# Fitting a minibinder to a YokE-like PH domain

A helical leucine with arginines for neighbours marked this site on the YokE-like PH domain-containing protein from Nocardioides. A 73-residue minibinder was edited against it, each mutant being built from the running best and compared with it. All structures and binding effects were computed, and only experiments could confirm them.

Target sequence: MSRGPTAADVLADCAPYLDGETELLAFVVGRALNDRLLYVVTPRAVHVIRLGSGLGGRLRPKEQLGSWPRGEVEVEDGIASVRVGPHRAKVRLSDRGQAAEVARLAATPG

Starting binder: SEEAEERLEELLSFLAQVLEKEEELDDEEMADVAELVYEAVAELKDDDFDENNERARTILRYWRKIRRWFRRR

Predicted structure:
């Protein structure tokens, strides 16, 4: 079982999707059907990014599914999931703390 | 192993949190819980669920309680 991405991984691989921000407040990866979704909260926004099935363990962002100012999107912190707007994903047990933090910060205006 | 002990503790802690919700979870949430439990169990070896392992026995007891909620819906 491999560890999830680090902040350095997110900044290195996903910078084009972060609207110029380089500070990451929280992030988590989850699964939605056949996709992996990365949720990233920066000081100004929350972003939902679809990831590819990359070889070698690097993040391979495929598209930004959504981006909203913090506090301007519906957010749910489920028992085993996180939802930002229409994008819900299941999270691993070890990532539930990060999912809760993503949800809390995404729901809080920046 | 230390990794197996950590996974058992994570699973036990998760099930305790689910029990604190009692019957407040909806069907989608219960399906997510079931999938996570099966995935966690699948990553454990059969000998990690020794009948003499008290953590494993507690996990099974909690899971049976939770499954009764699912059946009553």
């Amino acid at each position: 079982m491999s560890r999830g991405p680090t902040a350095a991984d997110v900044l290195a691989d996903c910078a084009p999707y972060l609207d110029g921000e380089t500070e990451l407040l929280a992030f988590v990866v989850g699964r939605a059907l056949n996709d992996r979704l990365l949720y990233v909260v920066t000081p100004r926004a929350v972003h939902v990014i679809r990831l590819g099935s990359g070889l070698g363990g690097r993040l391979r962002p495929k598209e930004q599914l959504g981006s909203w100012p913090r506090g301007e999107v519906e957010v749910e912190d489920g028992i085993a999931s996180v939802r930002v707007g229409p994008h819900r994903a299941k999270v691993r047990l070890s990532d539930r703390g990060q999912a809760a933090e993503v949800a809390r910060l995404a729901a809080t205006p920046g | 192993s230390e990794e197996a002990e950590e996974r058992l503790e994570e699973l036990l802690s998760f099930l305790a949190q689910v029990l604190e919700k009692e019957e407040e979870l909806d069907d989608e949430e219960m399906a997510d819980v079931a999938e996570l439990v099966y995935e966690a169990v699948a990553e454990l070896k059969d000998d990690d669920f020794d009948e003499n392992n008290e953590r494993a026995r507690t996990i099974l007891r909690y899971w049976r309680k939770i499954r009764r909620w699912f059946r009553r819906r």

## Helices 1 and 2 against the target's Ile79 and Leu93

Checked in silico, Q17E looked like an upgrade and became the running best. The starting binder had no reliable placement on the target, whereas the new Glu17, in helix 1, rested against target Ile79 and formed a salt bridge with target Arg96. Replacing a neutral amide with a carboxylate probably helped anchor the helix.

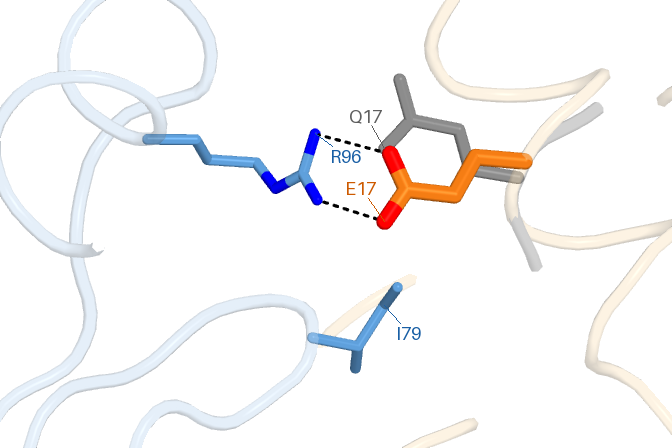
Q17E is shown with the old side chain in gray, the new one in orange, and target Ile79 and Arg96 in blue. Dashes in these pictures mark polar contacts in a single prediction; the description keeps to bonds found in a majority of the models.

With R7K/L36E in place, the binder was predicted to fall far below the running best. Arg7 in helix 1 had sat near the like-charged target Arg92, and Leu36 in helix 2 had touched target Ala80 and Leu93. The mutant could not be placed reliably, and neither edit could be blamed alone.

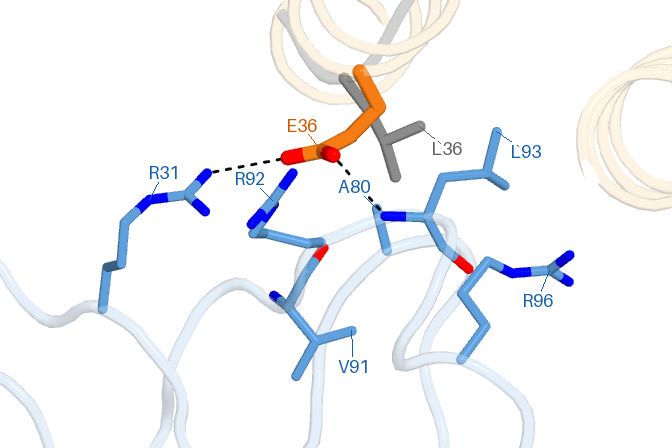
L36E is shown with target Ala80, Val91, Arg92 and Leu93.

The binder carrying E29N/A40I greatly underperformed the running best in predicted binding. In helix 2, Glu29 had leaned on target Ile79, while Ala40 had only grazed target Leu93. Shortening the former or adding branched bulk to the latter may explain why no clear binding mode remained.

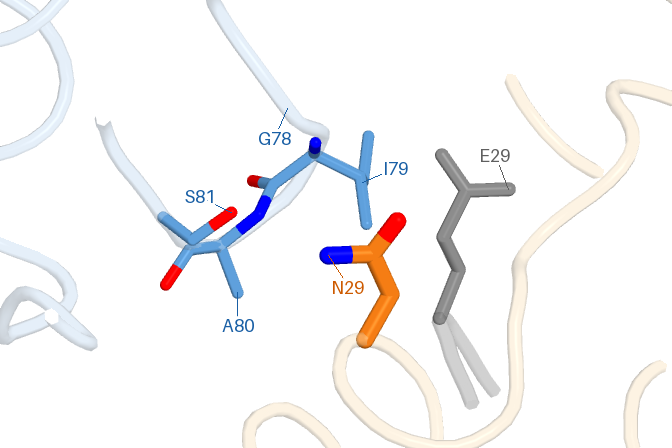
E29N is overlaid on the earlier pose, beside target Gly78 through Ser81.

The computed effect of E10R/V18E/E35D was a large drop in target engagement, with no dependable pose. Helix 1 had set Glu10 against target Leu93 and Ser94 and Val18 against target Ile79, while Glu35 in helix 2 had paired with target Arg31 and Lys90. Reversing a charge, making a nonpolar contact acidic and shortening a bridging side chain were all possible causes.

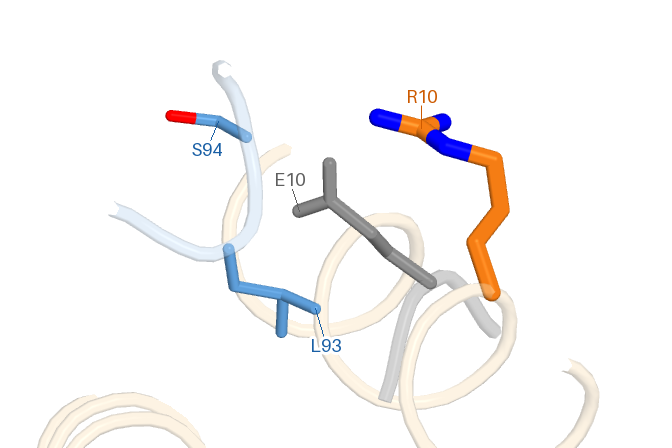
E10R is overlaid on the earlier pose, beside target Leu93 and Ser94.

Modelled alone, A40H looked like a downgrade. Ala40's faint contact with target Leu93 gave way to an uncertain placement, suggesting that this version of the binder did not readily accommodate the larger ring.

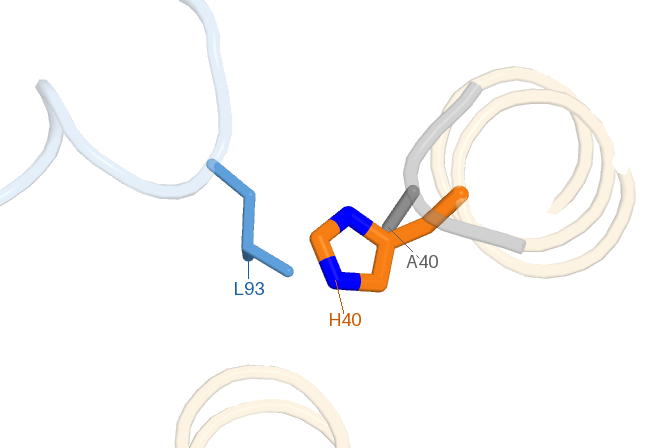
A40H is shown beside target Leu93.

With E10I/A40H/N53S, the binder was predicted to outperform the running best, and all three edits were kept. Ile10 retained the contacts with target Leu93 and Ser94, and His40 now sat against that leucine. Binder Leu36 gained target Val91, while binder Leu11 lost its packing against Leu93. Since A40H alone had hurt, its companions made the difference. Position 53, in helix 3, had no lasting target contact before or after, so the likelier contributor was Ile10, a nonpolar partner for leucine.

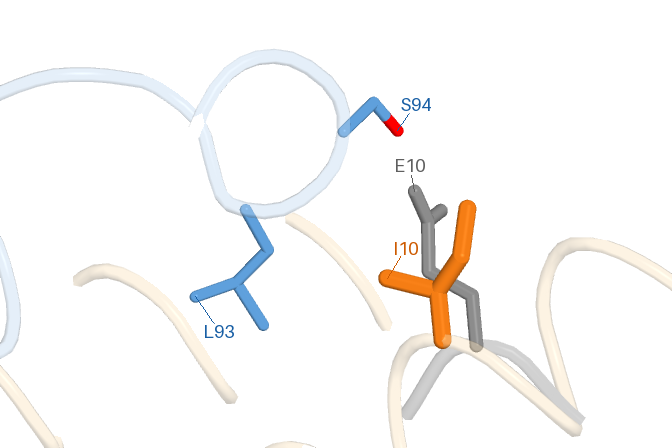
E10I is shown beside target Leu93 and Ser94.

## The charged rim and the binder's loop

The mutant carrying R7V/L36M/E43N fell far short of the running best in modelled binding. Arg7 had touched target Met1, near the like charges of Arg3 and Arg92. In helix 2, Leu36 had covered target Ala80, Val91 and Leu93, and Glu43 had bridged to target Arg92. The pose became uncertain, perhaps because losing that bridge and altering the packing outweighed any relief from repulsion.

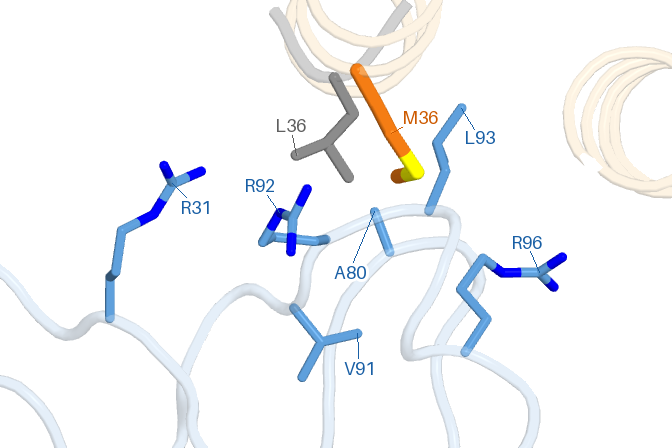
L36M is overlaid on the earlier pose, near target Ala80, Val91, Arg92 and Leu93.

Under E3Y/R7H/D32E, predicted engagement was sharply reduced, and no convincing placement emerged. Glu3 in helix 1 had lacked a regular partner, Arg7 had met target Met1, and Glu32's predecessor in helix 2, Asp32, had lain against target Lys90 in a salt bridge. Even a conserved charge can be misplaced by a longer side chain, although this mutant did not isolate that effect.

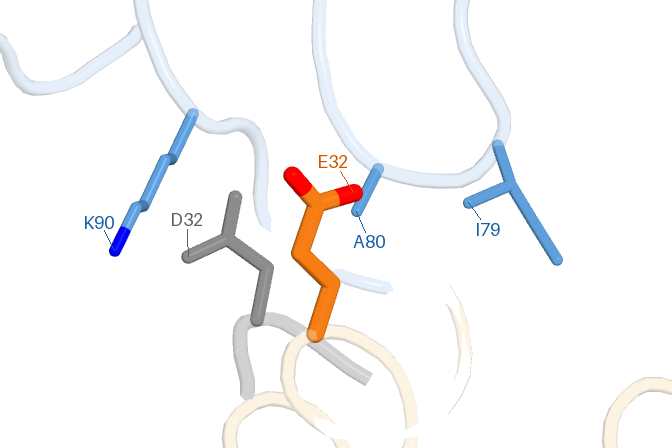
D32E is shown with target Ile79, Ala80 and Lys90.

In silico, L25F looked like a wash and was not kept. This binder loop position touched target Ile79 as either leucine or phenylalanine, but binder Val18 and Val33 lost their contacts with it. The ring seemed to trade one set of nonpolar contacts for another.

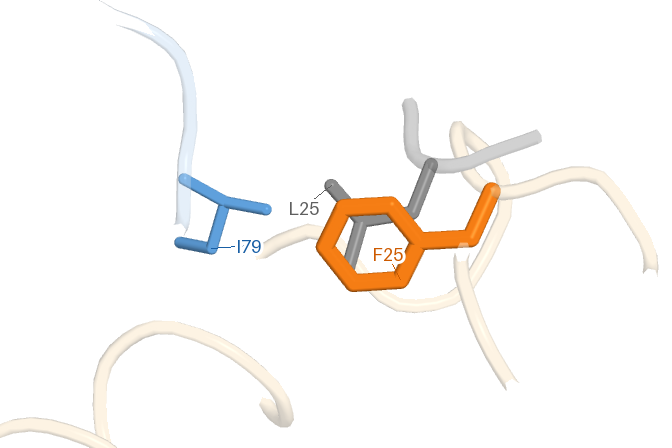
L25F is shown beside target Ile79.

## Helix 2 along the target's Lys90 to Leu93

With E3Y/V33K/E35K in place, the binder was expected to do far worse than the running best. Glu3 had made no consistent contact, but in helix 2, Val33 had touched target Ile79 and Glu35 had bridged to target Arg31 and Lys90. Lysines facing a nonpolar residue and a basic patch plausibly cost the binder its defined pose.

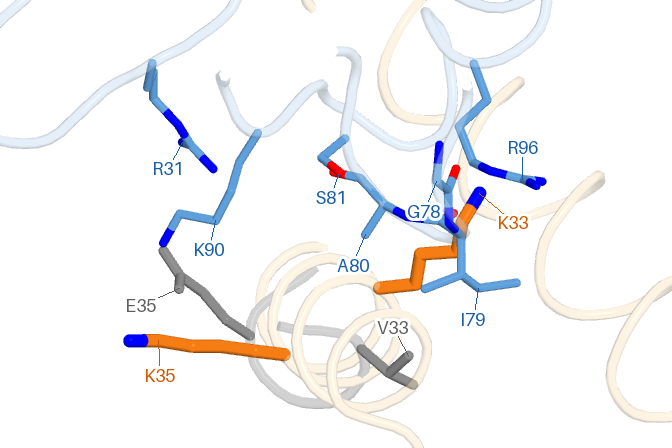
V33K/E35K is overlaid on the earlier pose, near target Arg31, Ile79 and Lys90.

The binder carrying E28Q/L36A surpassed the running best in predicted binding and replaced it. Position 28, in helix 2, had no regular target partner in either form. Ala36 kept target Leu93 but gave up Ala80 and Val91. Meanwhile, target Lys90 lost its packing and salt bridge with binder Asp32 and settled against binder Glu35. The smaller residue may have let the helix reseat, although the edits were not tested separately.

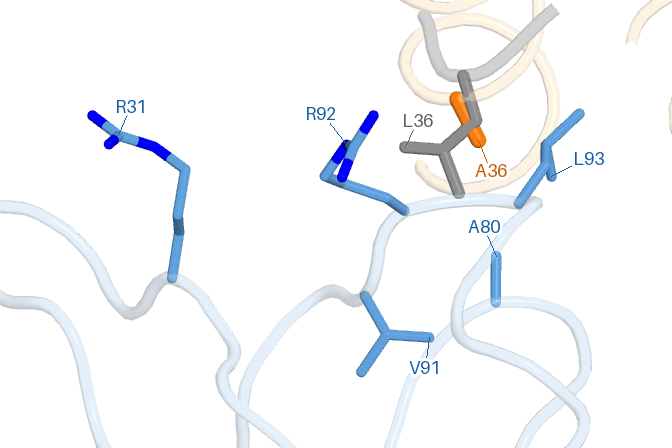
L36A is shown with target Ala80, Val91 and Leu93.

The modelled effect of E29Y/A36Y/E43D was a steep loss of engagement. Glu29 had contacted target Ile79, Ala36 target Leu93, and Glu43 target Arg92 through a salt bridge. The mutant found no trustworthy pose, possibly because the tyrosines crowded the interface or the shorter acid could not reach its partner.

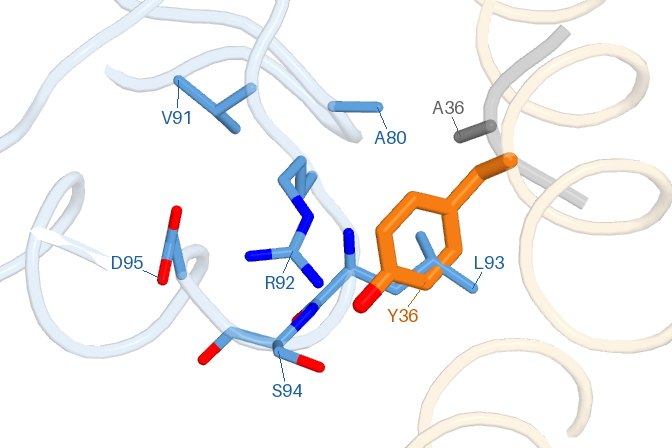
A36Y is overlaid on the earlier pose, near target Ala80, Val91, Arg92 and Leu93.

## Along helix 1

Checked computationally, E3G made little difference and was not carried forward. In the running best, binder Glu3 had by now formed a salt bridge with target Arg3. Glycine made no lasting contact, so that bridge appeared dispensable.

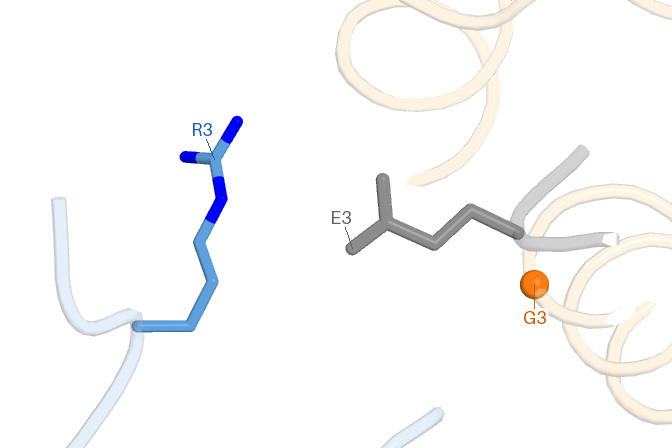
E3G is shown beside target Arg3.

With F14M/E35D, predicted binding dropped far below the running best, and the placement became unreliable. Phe14 had spanned target Ile79, Leu93 and Arg96, while Glu35 had touched and paired with target Lys90. A flexible methionine may have been a poor substitute for the broad aromatic ring, though the shortened acid could also have contributed.

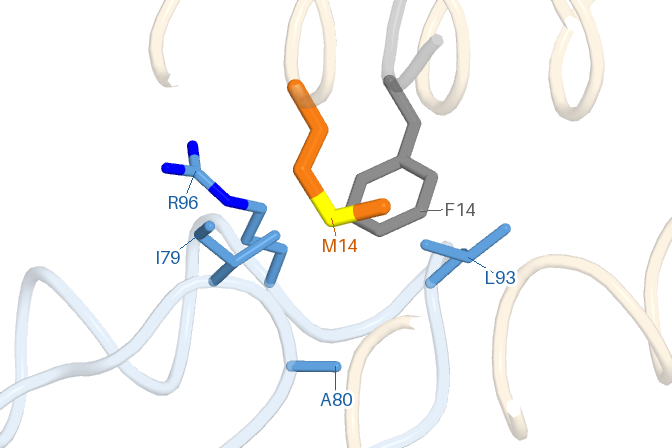
F14M is shown with target Ile79, Ala80, Leu93 and Arg96.

The mutant carrying R7E/L11V/V37I underperformed the running best in computed binding. Glu7 removed the like-charge pairing with target Arg92 and touched target Met1. Position 11 and, in helix 2, position 37 only brushed target Leu93 before and after, and binder Glu3 lost its seemingly dispensable bridge. These contacts did not explain the decline.

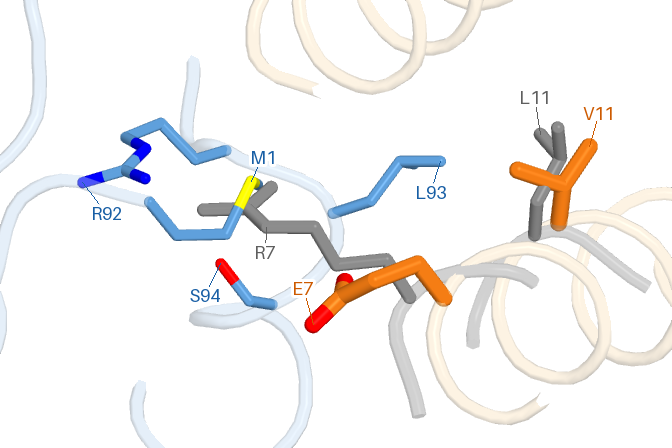
R7E/L11V is shown with target Met1, Arg92, Leu93 and Ser94.

E22K improved predicted engagement and joined the running best. Neither Glu22 nor Lys22 held a persistent target contact, and the bridge from binder Glu3 to target Arg3 disappeared. The contacts left the gain unexplained, although a lysine might have eased repulsion within this acidic stretch of the binder.

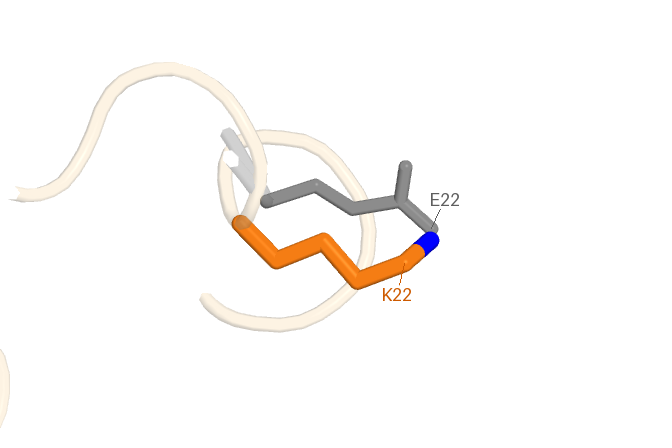
E22K is shown with no target residue close enough to draw.

## The middle of helix 2

In silico, E35D/A36E looked like an upgrade, and both edits were kept. Asp35 preserved the packing and salt bridge with target Lys90. Where Ala36 had touched only target Leu93, Glu36 also lay along Lys90 and Val91 and bridged to Arg92. Its methylenes probably supplied packing while its carboxylate met a positive charge. Both Asp35 and Glu36 had appeared in much poorer mutants, so their value seemed to depend on the surrounding sequence.

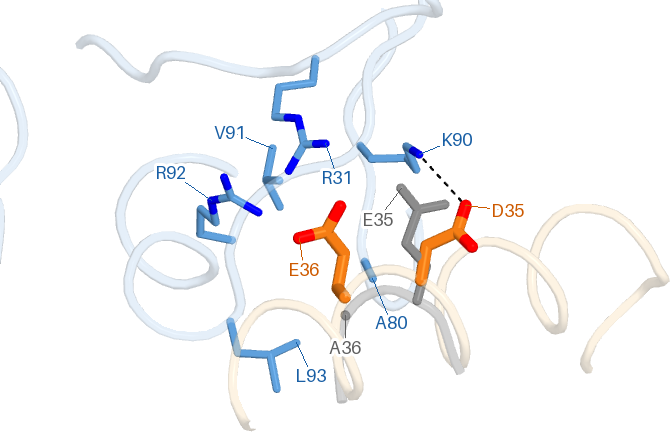
E35D/A36E is shown with target Lys90, Val91, Arg92 and Leu93.

## The whole interface

That mutant was the best overall, with a confidently modelled interface and far better predicted binding than the start. Relative to the starting binder, it carried E10I/Q17E/E22K/E28Q/E35D/L36E/A40H/N53S.

Final binder: SEEAEERLEILLSFLAEVLEKKEELDDQEMADVADEVYEHVAELKDDDFDENSERARTILRYWRKIRRWFRRR

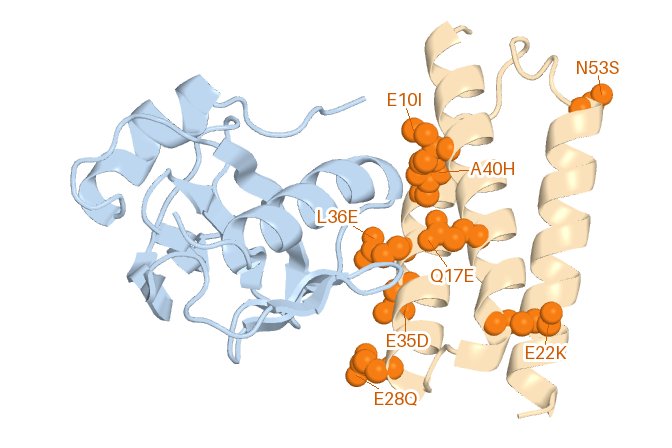
The final complex is shown with the target in pale blue, the binder in pale orange, and side chains that differ from the start as orange spheres.

The predictions favored a largely nonpolar cover for target Ile79 and Leu93. Binder Phe14 spanned both with its aromatic ring, Leu25 and Val33 joined Glu29 against Ile79, and Ile10 and His40 met Leu93. Around that core, they favored acids facing the target's basic residues: binder Glu17 with Arg96, Asp32 with Arg88, Asp35 with Lys90, and Glu36 and Glu39 with Arg92. Of these acids, only Glu17 had its benefit isolated.

The predictions disfavored mutants that put lysines at binder positions 33 and 35, put tyrosines at 29 and 36, or removed the ring at 14, although each warning came from combined edits. They also favored judging a side chain in context, since His40, Asp35 and Glu36 all appeared in rejected mutants before entering the best design.